Q: What is the target?

A: An alpha/beta hydrolase family protein from Paenibacillaceae, possibly just one domain of it.

Q: The target sequence is: MKATQKESSKSKTTPVYSLNELAENSQSLLGVKSEVLTGALHGAHQESFGVQEAKQLVQQFLKRKVL

The starting minibinder is: SNLVSAKTLKKSIKEHKEFVKEVKEQLKKDDDNRISLLAILDVNTHFIEQLKTGKVTEKELESMKATLKFHKKVLKKIKKEAEKKRKKNN

Structure prediction before any mutation:
Amino acid sequence: MKATQKESSKSKTTPVYSLNELAENSQSLLGVKSEVLTGALHGAHQESFGVQEAKQLVQQFLKRKVL
Amino acid sequence: SNLVSAKTLKKSIKEHKEFVKEVKEQLKKDDDNRISLLAILDVNTHFIEQLKTGKVTEKELESMKATLKFHKKVLKKIKKEAEKKRKKNN
Repeated sequence: MKATQKESSKSKTTPVYSLNELAENSQSLLGVKSEVLTGALHGAHQESFGVQEAKQLVQQFLKRKVL
Repeated sequence: SNLVSAKTLKKSIKEHKEFVKEVKEQLKKDDDNRISLLAILDVNTHFIEQLKTGKVTEKELESMKATLKFHKKVLKKIKKEAEKKRKKNN
């Protein structure tokens, strides 16, 4: 009987965070102010985001609102 | 979920419109906080559009009110920062 791969649950997925968790850590994780992050993500209709996903959404927001 | 009454919707629309006006005034004179002010403006303009549909639940309104409260605190901080910078330059 082989040991169950505990580490191997679908564990390769990138961690996800709630919008609130991202907003509380927006500067350290994403380098943006909390209100910018919430503005960028409010239209996505998602409860949680990966860090890279949030970065992409913030970049898209900045490009649209700056240009 | 329960939909918000028309009277409550009108009151909330007025509150958000007054705040948006304040954000726009600050945006005219504050380059340092331009991105933050644009983000705040975008969210609250969207809230006004949602409220105008007449199909806003009580839960959604509570979320909008919490966000408005947060944005008012951010705007107050932005105004203080702008005032301090003006006094330093005098």

Where do they meet?

A: The binder's second and third helices lie against a mostly helical site that includes target Glu35, His42, Phe61 and Lys65. Every structure and binding effect here is computed, not measured. Each candidate is built from and compared with the incumbent, the best design so far.

Q: Does Arg34His+Ala39Leu+Phe70Val weaken binding?

A: Yes, the prediction is far worse, and the starting design stays. Binder Arg34 grazes target Lys65, Ala39 rests on target Phe61, and Phe70 covers target Ser34 and Glu35. The candidate cannot be placed reliably, so its contacts offer no explanation.

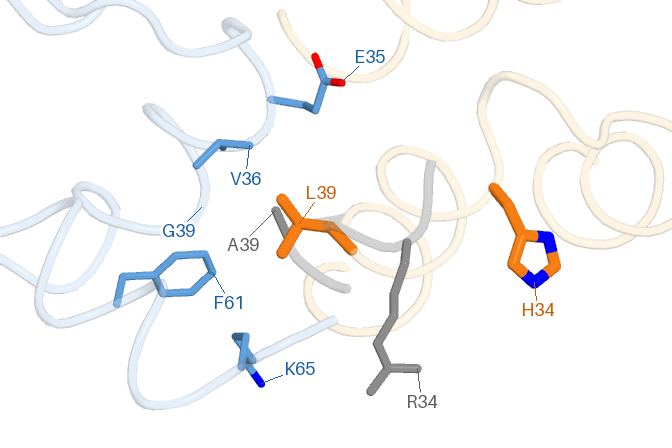
Ala39Leu and Arg34His near target Phe61 and Lys65, with old side chains gray, new ones orange and target residues blue. In every panel, a dashed line is a polar contact in that particular model; a bond that most other predictions lack is treated as absent in the text.

Q: If the binder carried Leu38Arg+Thr67Ile+Phe70Met, would binding get stronger?

A: Yes, it is predicted to, and this becomes the incumbent. Ile67 reaches target Leu19, where threonine has no lasting contact. Met70 keeps target Ser34 but leaves Glu35, which binder His71 now meets. Arg38 loses leucine's contact with target Lys65, while binder Ser63 gains a hydrogen bond to target Asn20. A broader grip by the third helix may explain the gain.

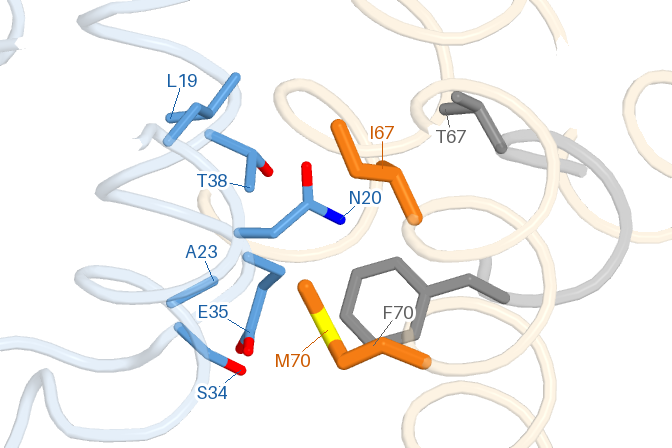
Phe70Met and Thr67Ile beside target Leu19, Asn20, Ser34 and Glu35.

Q: Does His46Phe+Phe47Gln help or hurt?

A: It helps in the model, and both mutations carry forward. In the second helix, Phe46 lies against target His42 as histidine does, perhaps offering a better nonpolar face. Neither residue at binder position 47 holds the target, so glutamine may simply suit solvent better.

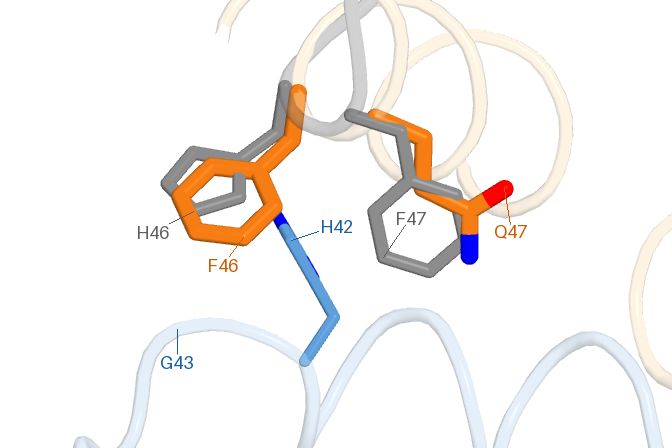
His46Phe and Phe47Gln near target His42 and Gly43.

Q: Is Val43Leu+Phe46Thr+Met70Tyr a poorer binder than the incumbent?

A: Yes, a far poorer one by prediction. It replaces Val43 against target Thr38 and His42, Phe46 against His42, and Met70 against target Ser34 and Glu35. No trustworthy arrangement emerges, leaving the cause unresolved.

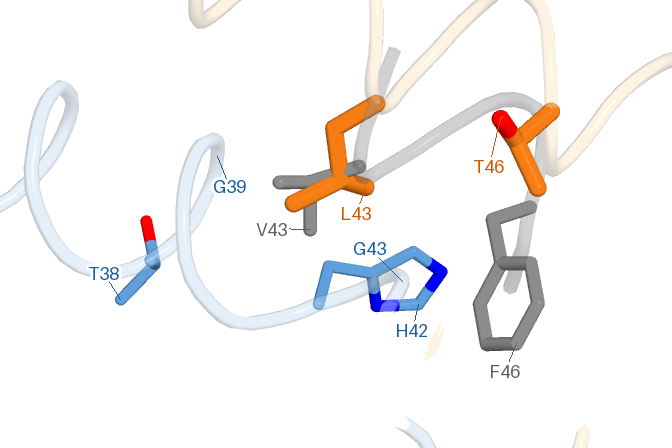
Val43Leu and Phe46Thr beside target Thr38 and His42.

Q: Does Val74Ala+Lys77Arg weaken binding?

A: No, it strengthens predicted binding, making a new incumbent. In the third helix, the smaller Ala74 still touches target Glu35. Lys77 has no stable partner, but Arg77 forms a salt bridge with Glu35, which plausibly outweighs its nearness to the positive target Lys33. Binder Met70 also gains target Ala23.

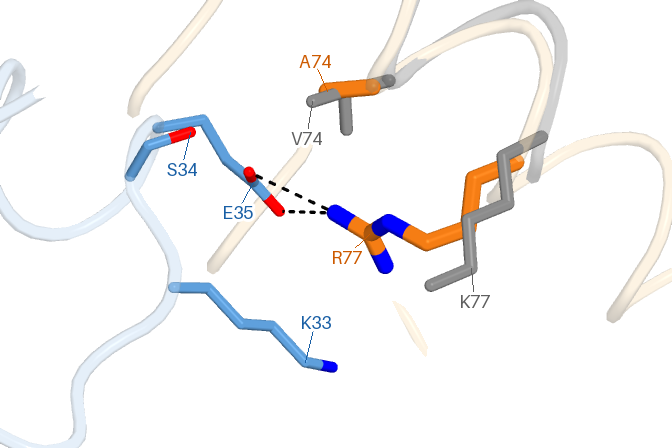
Val74Ala and Lys77Arg near target Lys33 and Glu35.

Q: With Ala39Gly+Asp42Glu, would binding get stronger?

A: No, it is expected to weaken. Glycine lacks the methyl group that meets target Phe61, and only brushes that ring. Glu42 moves the salt bridge from target Lys65 to Arg64. Lost packing, or glycine's poor fit to a helix, could be responsible.

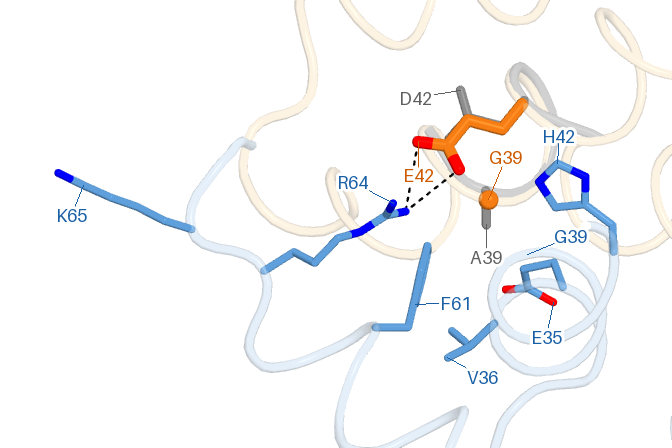
Ala39Gly and Asp42Glu near target Phe61, Arg64 and Lys65.

Q: Does Val23Ala+Asp42Glu+Ile78Leu help or hurt?

A: Neither, in the prediction, so the incumbent stays. Binder position 23, in the first helix, stays clear of the target. Glu42 keeps the bridge to target Lys65, and Leu78 skims target Glu35 like isoleucine. Glutamate's tolerance here casts suspicion on the previous candidate's glycine.

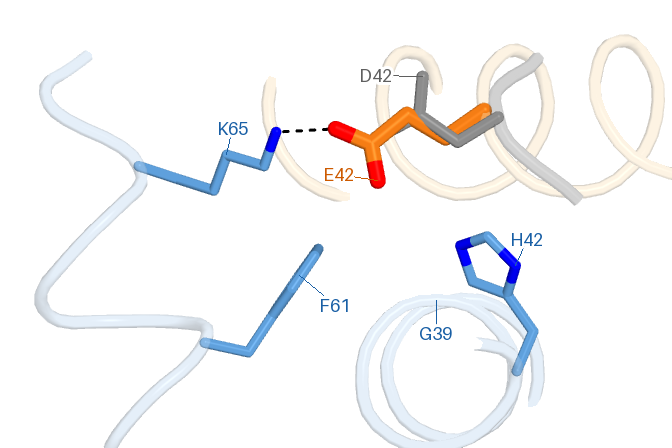
Asp42Glu beside target His42 and Lys65.

Q: Is Val43His+Ile78Phe a poorer binder?

A: Yes, it is modelled as far poorer. His43 keeps valine's contacts with target Thr38 and His42 and adds a hydrogen bond to Thr38's backbone, while Phe78 stays marginal. But binder Ile35 loses target Leu62, and Ala74 loses target Glu35. The larger rings may disturb the overall fit.

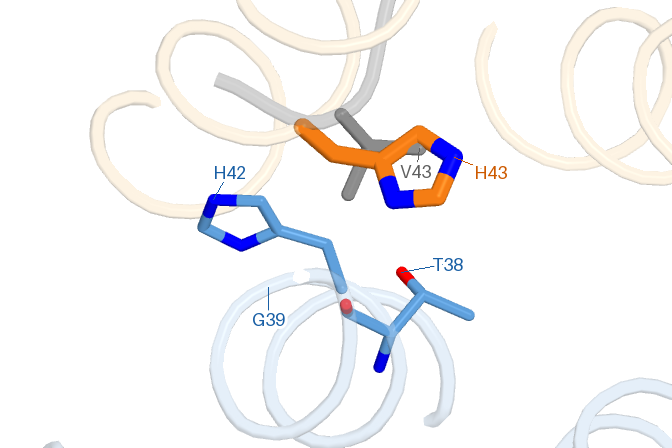
Val43His beside target Thr38, Gly39 and His42.

Q: Does Leu41Ile+Ile78Leu weaken binding?

A: No, predicted binding looks unaffected, and neither is kept. Binder position 41 stays off the target and 78 only skims target Glu35. Met70 gains target Glu24, while contacts with target Leu62 and Phe61 lapse without evident cost.

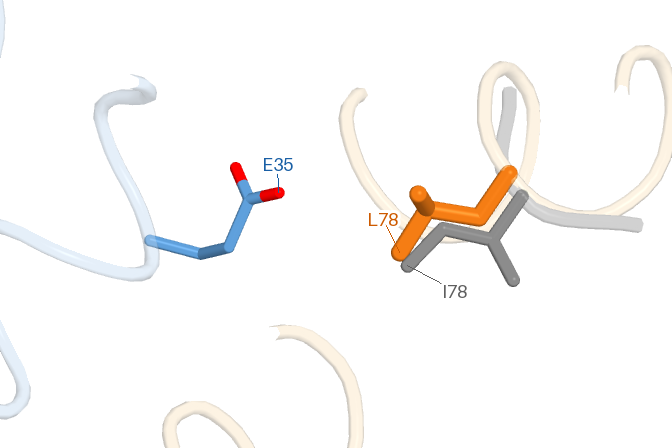
Ile78Leu near target Glu35.

Q: Would Val43Ala+Gln50Lys+Ala66Lys strengthen binding?

A: No, the model has it weakening. Ala43 retains target His42 but loses Thr38, suggesting alanine underfills the space. Binder position 50 remains unengaged and 66 still just grazes target Asn20, although Ser63 and Ile67 both lose that asparagine.

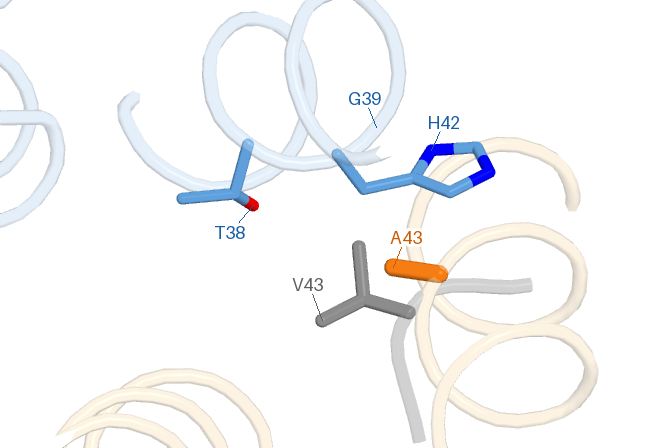
Val43Ala beside target Thr38 and His42.

Q: Does Val43Leu+Ile67Leu+Met70Val help or hurt?

A: It hurts predicted binding greatly. Leu43 keeps target Thr38 and His42, and Leu67 adds target Leu19 to its Asn20 contact. The shorter Val70 keeps target Ala23 but loses Ser34, and contacts with target Phe61 and Leu62 also go. Shape may matter more than hydrophobicity, though no mutation is isolated.

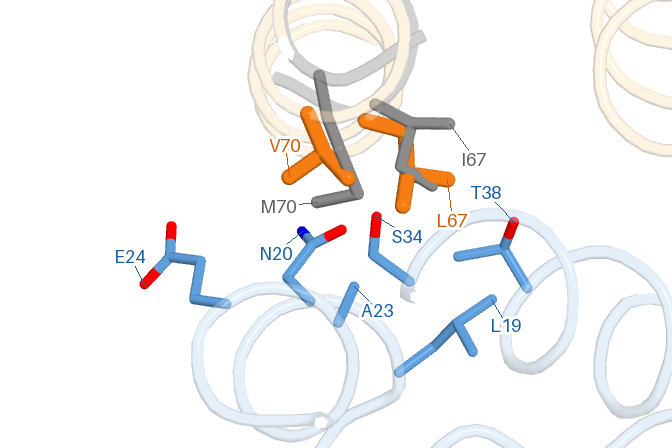
Met70Val and Ile67Leu near target Leu19, Asn20, Ala23 and Ser34.

Q: Is Arg38Trp+Ala39Asn+Ile67Thr a poorer binder?

A: Yes, far poorer as computed. Arg38 lies along target Lys65 in the incumbent, and tryptophan loses that contact. Asn39 presses on target Val36 and Gly39 as well as Phe61, possibly crowding a polar amide into a largely nonpolar spot. Thr67 trades packing on target Asn20 for a hydrogen bond.

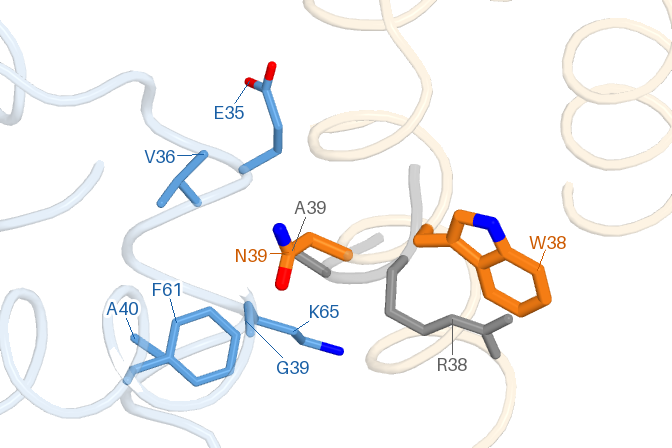
Ala39Asn and Arg38Trp near target Val36, Phe61 and Lys65.

Q: Does Ser63Thr+Ile67Leu weaken binding?

A: Yes, according to the prediction. Thr63 loses serine's backbone hydrogen bond with target Asn20, and Leu67 only brushes the asparagine that isoleucine sits against. This edge of the interface seems to loosen.

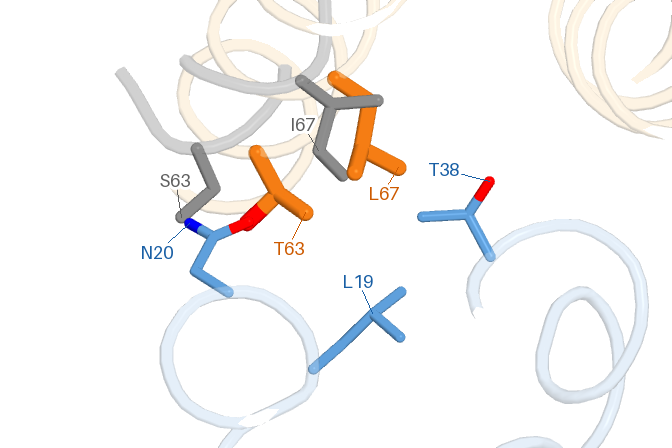
Ile67Leu and Ser63Thr near target Leu19 and Asn20.

Q: If the binder carried Ile40Asn+His71Tyr, would binding get stronger?

A: No, it is predicted to weaken sharply. Asn40 abandons isoleucine's contact with target Glu35. Tyr71 still touches Glu35 but exchanges histidine's hydrogen bond to target Thr38 for bonds to the backbone of target Glu35 and Gly39. Binder Val43 loses Thr38, and Ser63 and Ile67 lose target Asn20, so the longer ring may displace its neighbours.

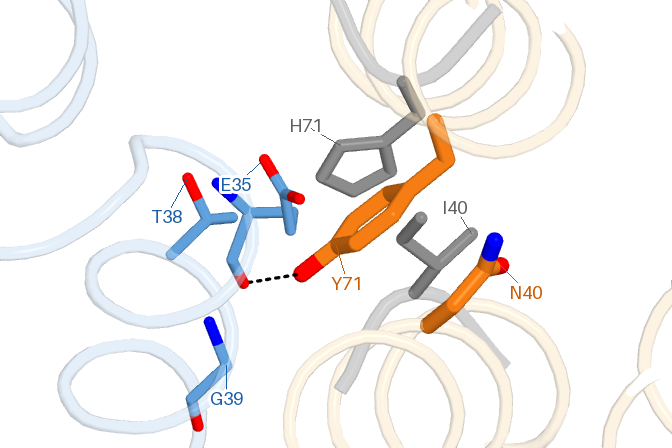
His71Tyr and Ile40Asn beside target Glu35, Thr38 and Gly39.

Q: Does Asp42Glu+Ala66Lys help or hurt?

A: Neither, as modelled, and the incumbent stands. Glu42 preserves the bridge to target Lys65, and Lys66, like alanine, hardly reaches target Asn20. Binder Ile67 loses Asn20, but Ser63 gains a hydrogen bond to it. This makes Ala66Lys a less likely cause of the earlier decline alongside Val43Ala.

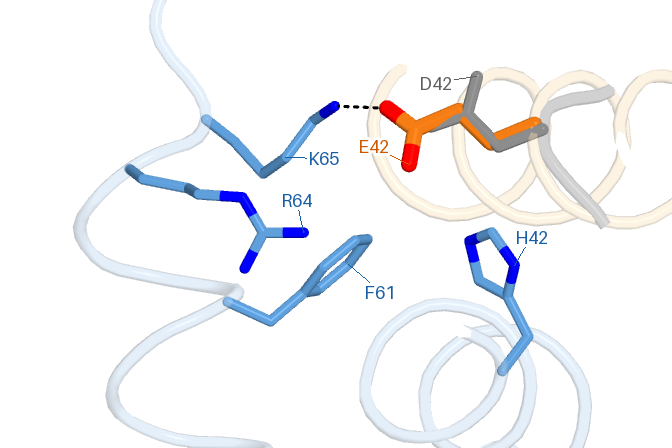
Asp42Glu near target Arg64 and Lys65.

Q: Is Ala39Ser+Ile40Leu a poorer binder?

A: No, an equivalent one by prediction, and it is not adopted. Ser39 touches target Phe61 more lightly than alanine, while Leu40 preserves the contact with target Glu35. Both stay close to the original size, which may explain the tolerance.

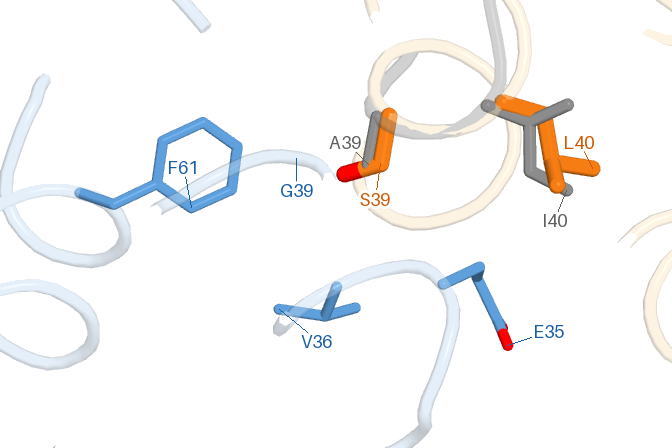
Ala39Ser and Ile40Leu beside target Glu35 and Phe61.

Q: Which design is best overall?

A: The one carrying Leu38Arg+His46Phe+Phe47Gln+Thr67Ile+Phe70Met+Val74Ala+Lys77Arg. It is predicted to bind far better than the start, with a confidently modelled interface. Its sequence is: SNLVSAKTLKKSIKEHKEFVKEVKEQLKKDDDNRISLRAILDVNTFQIEQLKTGKVTEKELESMKAILKMHKKALKRIKKEAEKKRKKNN

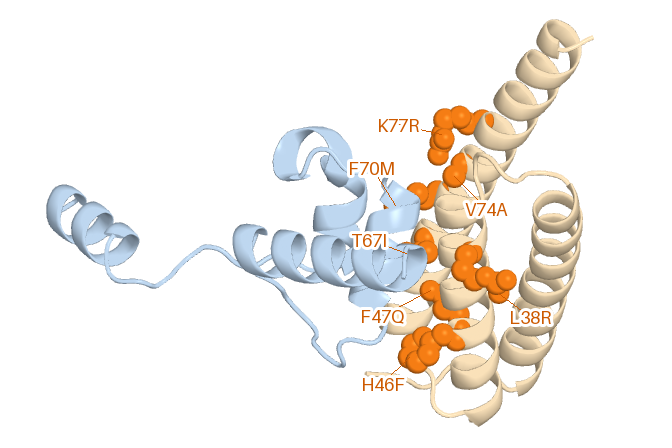
The final complex, with the target pale blue, the binder pale orange and side chains changed from the start as orange spheres.

Q: What does this target want from a binder?

A: The predictions favor surrounding target Glu35 with a hydrogen bond from binder Ser36, a salt bridge from Arg77, and packing from Ala74, His71 and isoleucine or leucine at 40. On the second helix, they favor a small alanine or serine at 39 facing target Phe61, either acid at 42 for target Lys65, and Val43 and Phe46 against target His42. On the third, they favor Ser63 and Ile67 at target Asn20, and a long, flexible Met70 across target Ala23 and Ser34.

Candidates fare worse with glycine or larger residues at binder position 39, asparagine at 40, leucine, histidine or alanine at 43, leucine or threonine at 67, valine or tyrosine at 70, or tyrosine at 71. These all come in combinations, so individual blame is an inference, but added hydrogen bonds do not appear to make up for a disturbed fit.